Mutating a nanobody against an OmpA family protein

The target is an OmpA family protein from Aquisalimonas sp. 2447, possibly a single domain of it: MPPHEPLLGKLARALEAVEGRIVVAGHTDSQAIRTTRFPSNWHLSLERANSVARQLDERASLSGRLLPEGRGATEPVAGNDTAEGRARNRRVTIEIRTQ

The starting nanobody, numbered sequentially along its chain, is: EVQLVESGGGLVQAGGFLRLSCELRGSTFSNDVMAWFRQAPGKEREFVAGMLGDNIHFEFVKGRFTISRDNAKSTVYLQMSSLKPEDTAIYFCARGLRIELPPSASSFDYWGRGTQVTVSS

In silico complex, binder last:
Amino acid sequence: MPPHEPLLGKLARALEAVEGRIVVAGHTDSQAIRTTRFPSNWHLSLERANSVARQLDERASLSGRLLPEGRGATEPVAGNDTAEGRARNRRVTIEIRTQ
Amino acid sequence: EVQLVESGGGLVQAGGFLRLSCELRGSTFSNDVMAWFRQAPGKEREFVAGMLGDNIHFEFVKGRFTISRDNAKSTVYLQMSSLKPEDTAIYFCARGLRIELPPSASSFDYWGRGTQVTVSS
């Protein structure tokens, strides 16, 4: 099993137990993506968010609370000048929004 | 000001047990993520276990470590069992409002100073 699969199940059940909206935000590194399927980093980031949101929704009763969003490359957590930093930026974040 | 204060570290023999404590001062628990990280010499901080709210636990480090919390005491615990020399590290408590996939220290806004755990063979 990939390392994310057991975590997603546990996380989905944890999210069921707390109140609020669940923002699922996708992020990319700064390397430009321009393909027919993903015209921009924003589009790629949104698809990552959608993919995680679908997996959470499959594992727990979260419908109506999941808010997938694309953030493109706008919120880096590491430098984009190294492969390691870029890998760190390619991520999904999940945040509880209570109001 | 929000503070996280770890305690409970020390020297223990392989196969032993420790319970680390992390007291949240200056605030109360809410919809936050509480986590334990560790850092061995020459290595990056590594996620150990995390907890969302007070009802659900999740962890990545083997089934030997369990996170829990006591809301009345504003304290998060890490119960460590079957300790091995490779568990030797500084253990940090962290608090944040978001979860990263894959898990990462960058999602946490508040950190304790750490407590040393040394496991001798």

All structures and effects on binding here are computed rather than measured, and reflect how a structure prediction model judges the interface.

What does Glu100Ala do in the nanobody's CDR3 loop? The modelled interface improves, and this candidate becomes the working design. Glu100 forms salt bridges with the target's Arg88 and Arg91 and rests against Thr93, whereas alanine only grazes Val92 and Thr93. Meanwhile, the binder's Arg98 gains a salt bridge to target Glu95. Perhaps the smaller side chain lets the loop settle against the target's strand in a way that outweighs the lost charge pairs.

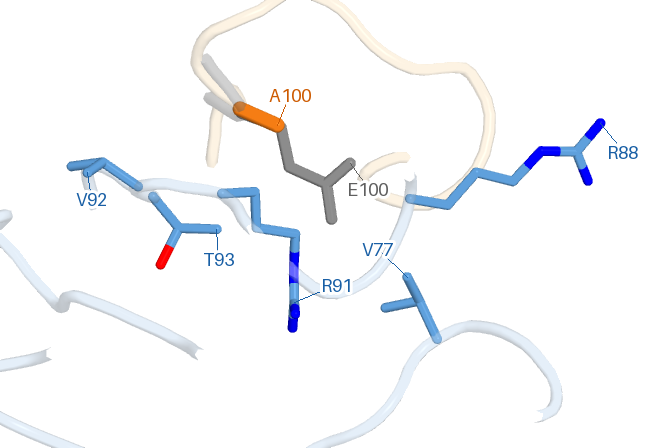
Glu100Ala, with the old side chain in gray, the new one in orange, and target residues including Arg88, Arg91 and Thr93 in blue. Throughout, dashed lines are the polar contacts of just the one model drawn; the description keeps to bonds found in a majority of the models.

How does Arg98Val/Ile99Tyr fare? The calculation strongly disfavors it. In the working design, Arg98 pairs with target Glu95, while Ile99 touches target Leu11 and makes a backbone hydrogen bond to Ile94. The candidate cannot be placed reliably on the target. The lost charge, the bulkier tyrosine or both could be responsible.

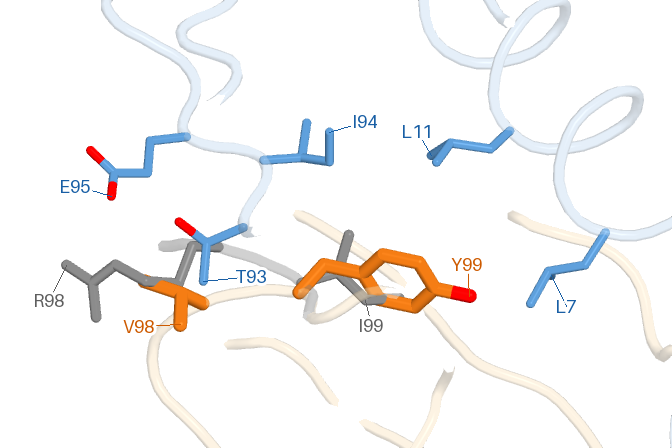
Arg98Val/Ile99Tyr beside target Leu11, Ile94 and Glu95.

What about Phe58Met/Ile99Thr? The modelled interaction gets much weaker, with no dependable binding arrangement. Phe58, in CDR2, normally lies against Leu7 and Lys10 on a target helix. Methionine removes that aromatic ring, and threonine puts a polar group near target Leu11. Either could spoil the hydrophobic packing.

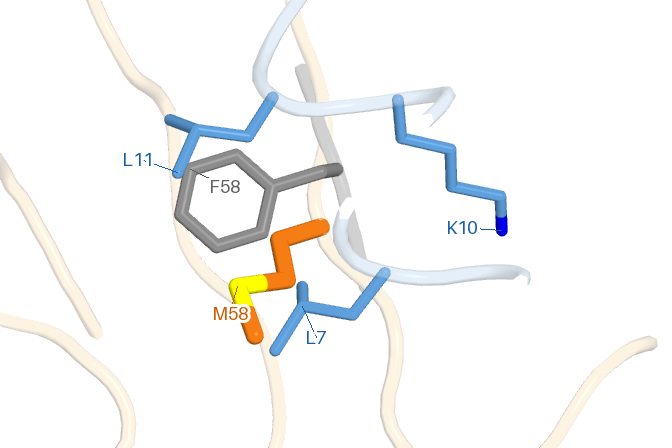
Phe58Met, overlaid on the earlier design's pose, with target Leu7, Lys10 and Leu11.

Does Leu97Tyr make a difference? It is predicted to be harmless but no help, so leucine stays. Both side chains at this CDR3 position only brush the target's Ile94, Glu95 and Ile96, and the larger ring finds no new partner.

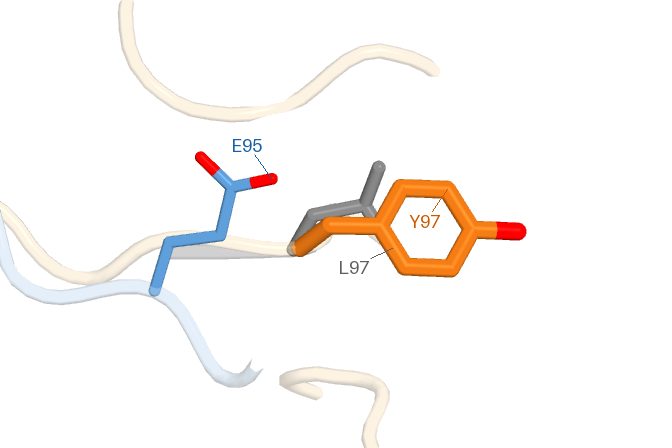
Leu97Tyr next to target Glu95.

What happens with His57Ala/Ser106Asp? The pair is expected to enhance affinity, and both mutations are kept. In CDR3, Asp106 preserves serine's contact with target Val77 and adds a salt bridge to Arg88, a former partner of the binder's Glu100. That charge pair is a plausible source of the gain. Position 57 in CDR2 has no consistent target contact before or after, though an indirect contribution remains possible.

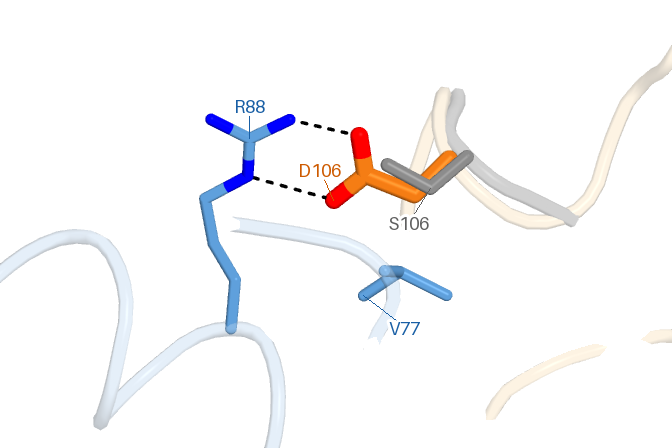
Ser106Asp with target Val77 and Arg88.

How does the interface respond to Asn31Tyr in CDR1? Predicted binding is essentially unchanged, and the candidate is set aside. Asparagine touches target Ile96, while tyrosine also reaches Val18 and Thr98. Elsewhere, binder Leu52 picks up target Ile96 and binder Leu101 picks up target Ile94. A broader contact area does not automatically make a better interface.

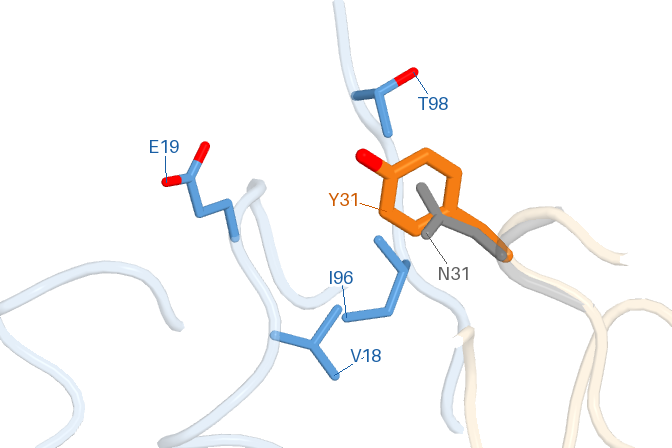
Asn31Tyr among target Val18, Glu19, Ile96 and Thr98.

And Asn31Tyr/Met34Val? This combination is favored by the calculation and joins the working design. Tyr31 retains the contact with target Ile96 and adds Thr98, while neither methionine nor valine at 34 steadily touches the target. Since tyrosine alone makes no difference, Met34Val appears to tip the balance, at least alongside Tyr31. The contacts do not explain why, though valine might alter the packing beneath CDR1.

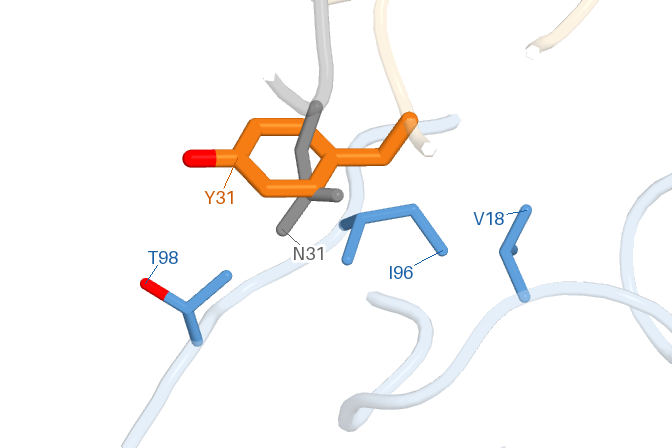
Asn31Tyr with target Val18, Ile96 and Thr98.

What comes of Tyr31Leu/Ile99Gln? The modelled interface deteriorates sharply, leaving the nanobody's position uncertain. Leucine replaces the ring that meets target Ile96 and Thr98, and glutamine replaces the residue whose backbone bonds to target Ile94. Glutamine can make the same backbone bond, but a hydrophobic, beta-branched isoleucine may support strand pairing better. The two mutations' effects cannot be separated here.

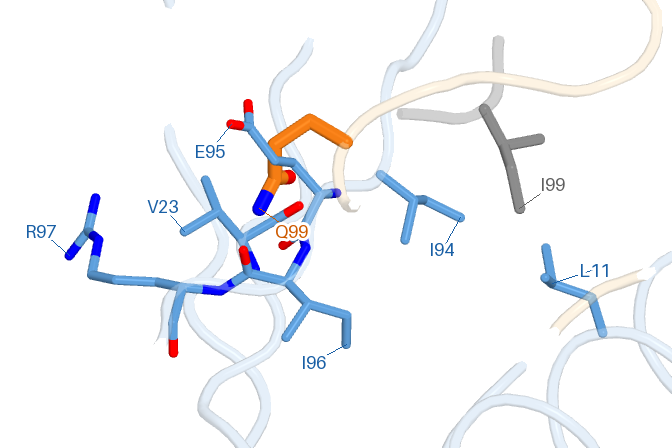
Ile99Gln, superimposed on the earlier design's pose, near target Leu11, Val23, Ile94 and Ile96.

Where does Ser30Val/Phe58Leu lead? It is expected to reduce affinity and is dropped. Ser30 in CDR1 skims target Val18, whereas valine has no lasting contact. Phe58 at this stage rests on target Leu7, and leucine reaches Lys10 and Leu11 as well. Binder Arg98 also regains a contact with target Thr93, so the contacts offer no clear reason for the decline.

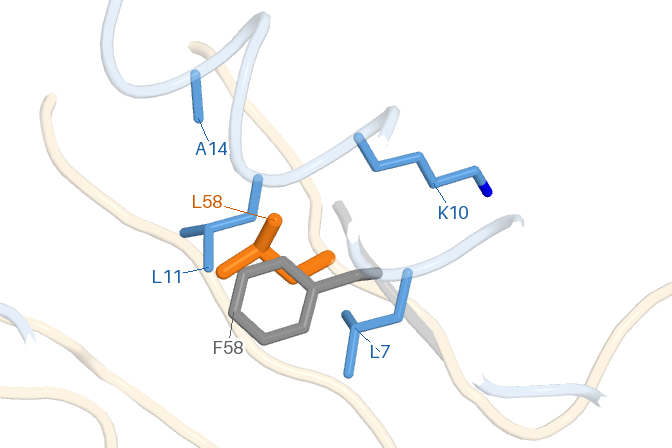
Phe58Leu beside target Leu7, Lys10, Leu11 and Ala14.

What is the effect of Tyr31Asn/Ala100Ser? The calculation is indifferent, and the working design stands. Restoring asparagine keeps the contact with target Ile96 but gives up Thr98, while Ser100 only lightly meets target Arg91, Val92 and Thr93. Binder Leu52 gains a contact with target Val18. The result suggests that tyrosine is not essential at 31.

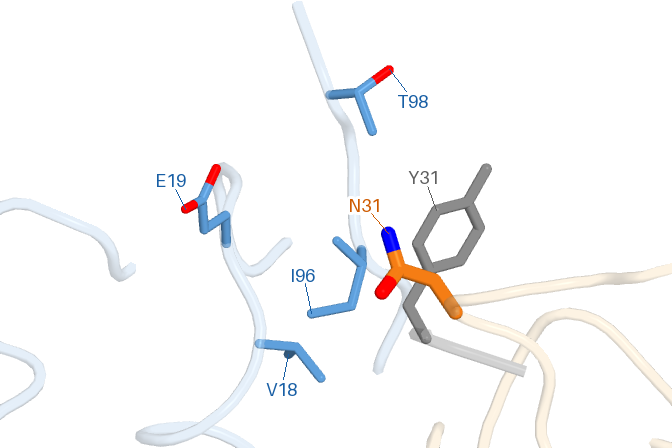
Tyr31Asn with target Val18, Glu19, Ile96 and Thr98.

How about Phe58Ile/Pro102Val? The pair is predicted to be very harmful, and no trustworthy complex emerges. It removes the ring that sits on target Leu7, together with a CDR3 proline that just reaches target His4 and Arg90. Poorer helix packing and a changed loop shape are both possible causes.

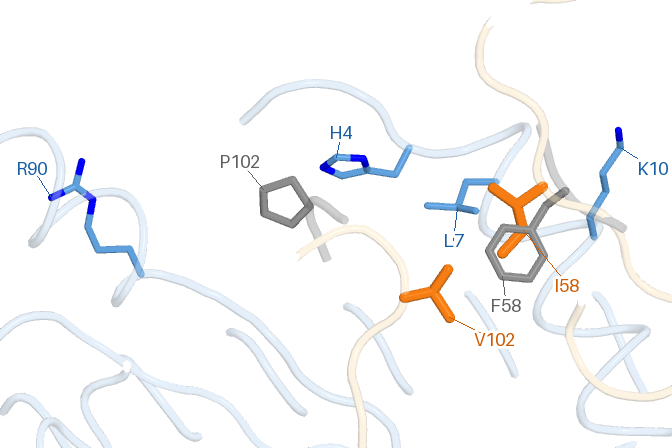
Phe58Ile/Pro102Val, placed on the earlier design's pose, with target His4, Leu7, Lys10 and Arg90.

Does Leu52Ile shift anything in CDR2? The modelled interaction holds about level, so Leu52 remains. Leucine contacts Ala14 and Leu15 on the target helix, and isoleucine keeps only Leu15. This hydrophobic patch seems to accept either shape.

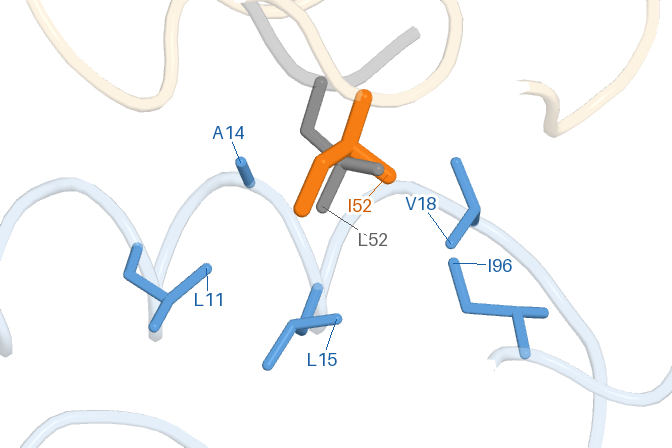
Leu52Ile near target Leu11, Ala14, Leu15 and Val18.

What does Arg98Phe bring? It is expected to reduce affinity greatly, and the model no longer settles on a binding mode. Arginine both lies against target Glu95 and complements its charge, while phenylalanine cannot form a salt bridge. Together with the earlier candidate containing Val98, this points to a need for positive charge here.

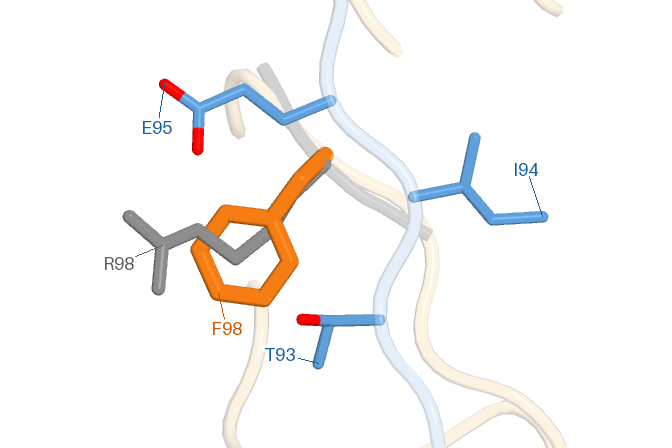
Arg98Phe alongside target Thr93, Ile94 and Glu95.

How does Pro102Ser turn out? The modelled interface deteriorates severely, with no convincing placement on the target. Proline's glancing contacts with target His4 and Arg90 hardly account for that. More likely, its ring restrains CDR3 in a shape that suits the target, which would also fit the earlier candidate containing Val102.

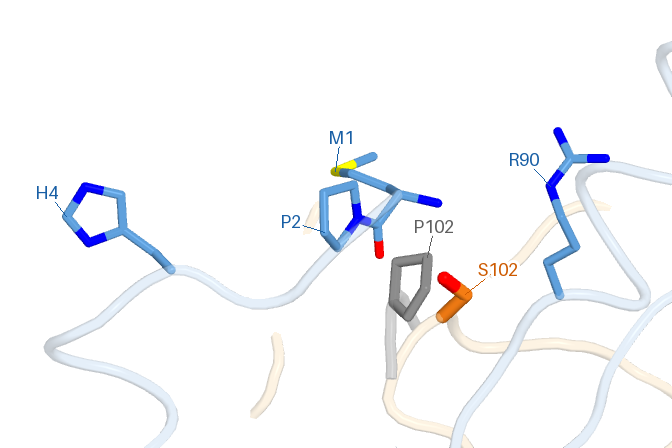
Pro102Ser with target Met1, Pro2, His4 and Arg90.

What follows from Ile56Phe/Asp106Trp? The calculation heavily disfavors the pair and cannot position it with confidence. Ile56 in CDR2 only brushes target Lys10 and Ala14, whereas Asp106 contacts target Val77 and pairs with Arg88. Tryptophan forfeits that salt bridge, and either new ring might crowd the interface, so the cause is unresolved.

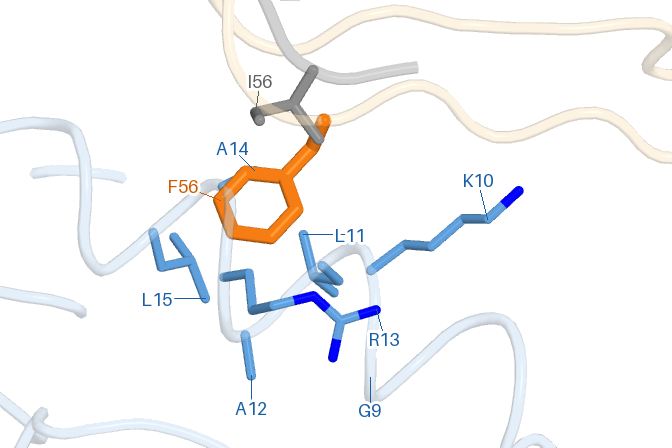
Ile56Phe, mapped onto the earlier design's pose, beside target Lys10, Arg13 and Ala14.

Does Leu97Val change the picture? It is predicted to be neutral and is not adopted. Valine rests against target Glu95, where leucine only grazes the stretch from Ile94 to Ile96. As with tyrosine, side chain size seems to matter little here.

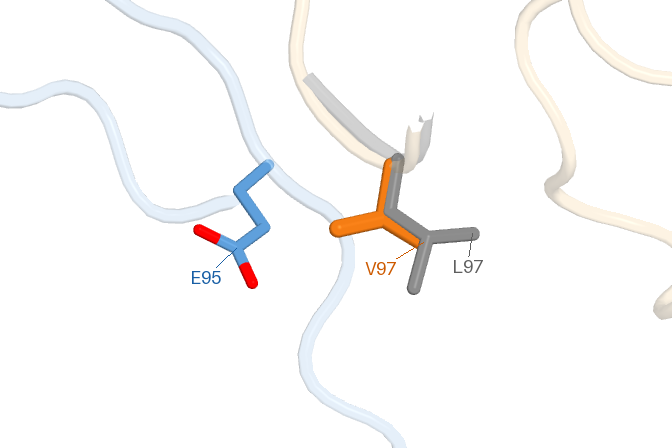
Leu97Val next to target Glu95.

The best design overall carries Asn31Tyr/Met34Val/His57Ala/Glu100Ala/Ser106Asp. Its interface is confidently modelled, and the calculation greatly prefers it to the start. Its sequence is: EVQLVESGGGLVQAGGFLRLSCELRGSTFSYDVVAWFRQAPGKEREFVAGMLGDNIAFEFVKGRFTISRDNAKSTVYLQMSSLKPEDTAIYFCARGLRIALPPSADSFDYWGRGTQVTVSS

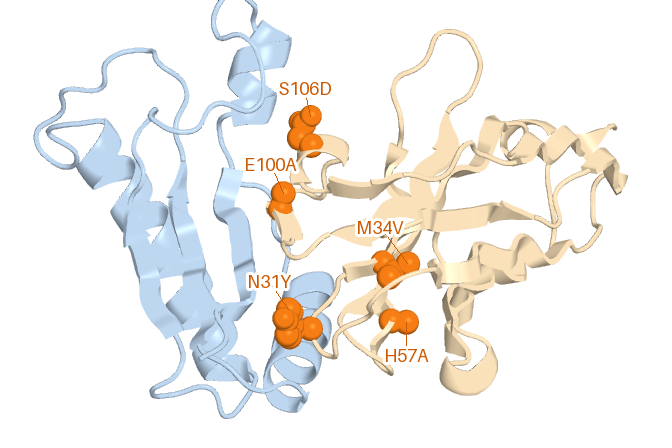
The final complex, with the target in pale blue, the binder in pale orange, and side chains that differ from the start as orange spheres.

For this target, the predictions favor a CDR3 that pairs with a target strand, through backbone hydrogen bonds from binder Ile99 to target Ile94 and from binder Leu101 to target Val92. Around that pairing, they favor well-placed charges: a positive Arg98 facing target Glu95 and a negative Asp106 facing target Arg88. A small residue suits binder position 100, proline suits 102, and valine at 34 appears to help indirectly.

Hydrophobic side chains cover the target helix, with the binder's Phe58, Phe60 and Pro103 on Leu7, its Leu101 on Leu11, and its Leu52 on Ala14 and Leu15. Binder positions 31, 52 and 97 allow some variation. The clearest things to avoid are removing the charge at 98 and replacing Pro102. Substitutions at Phe58, Ile99 and Asp106 also look risky, although that evidence comes only from candidates with paired mutations.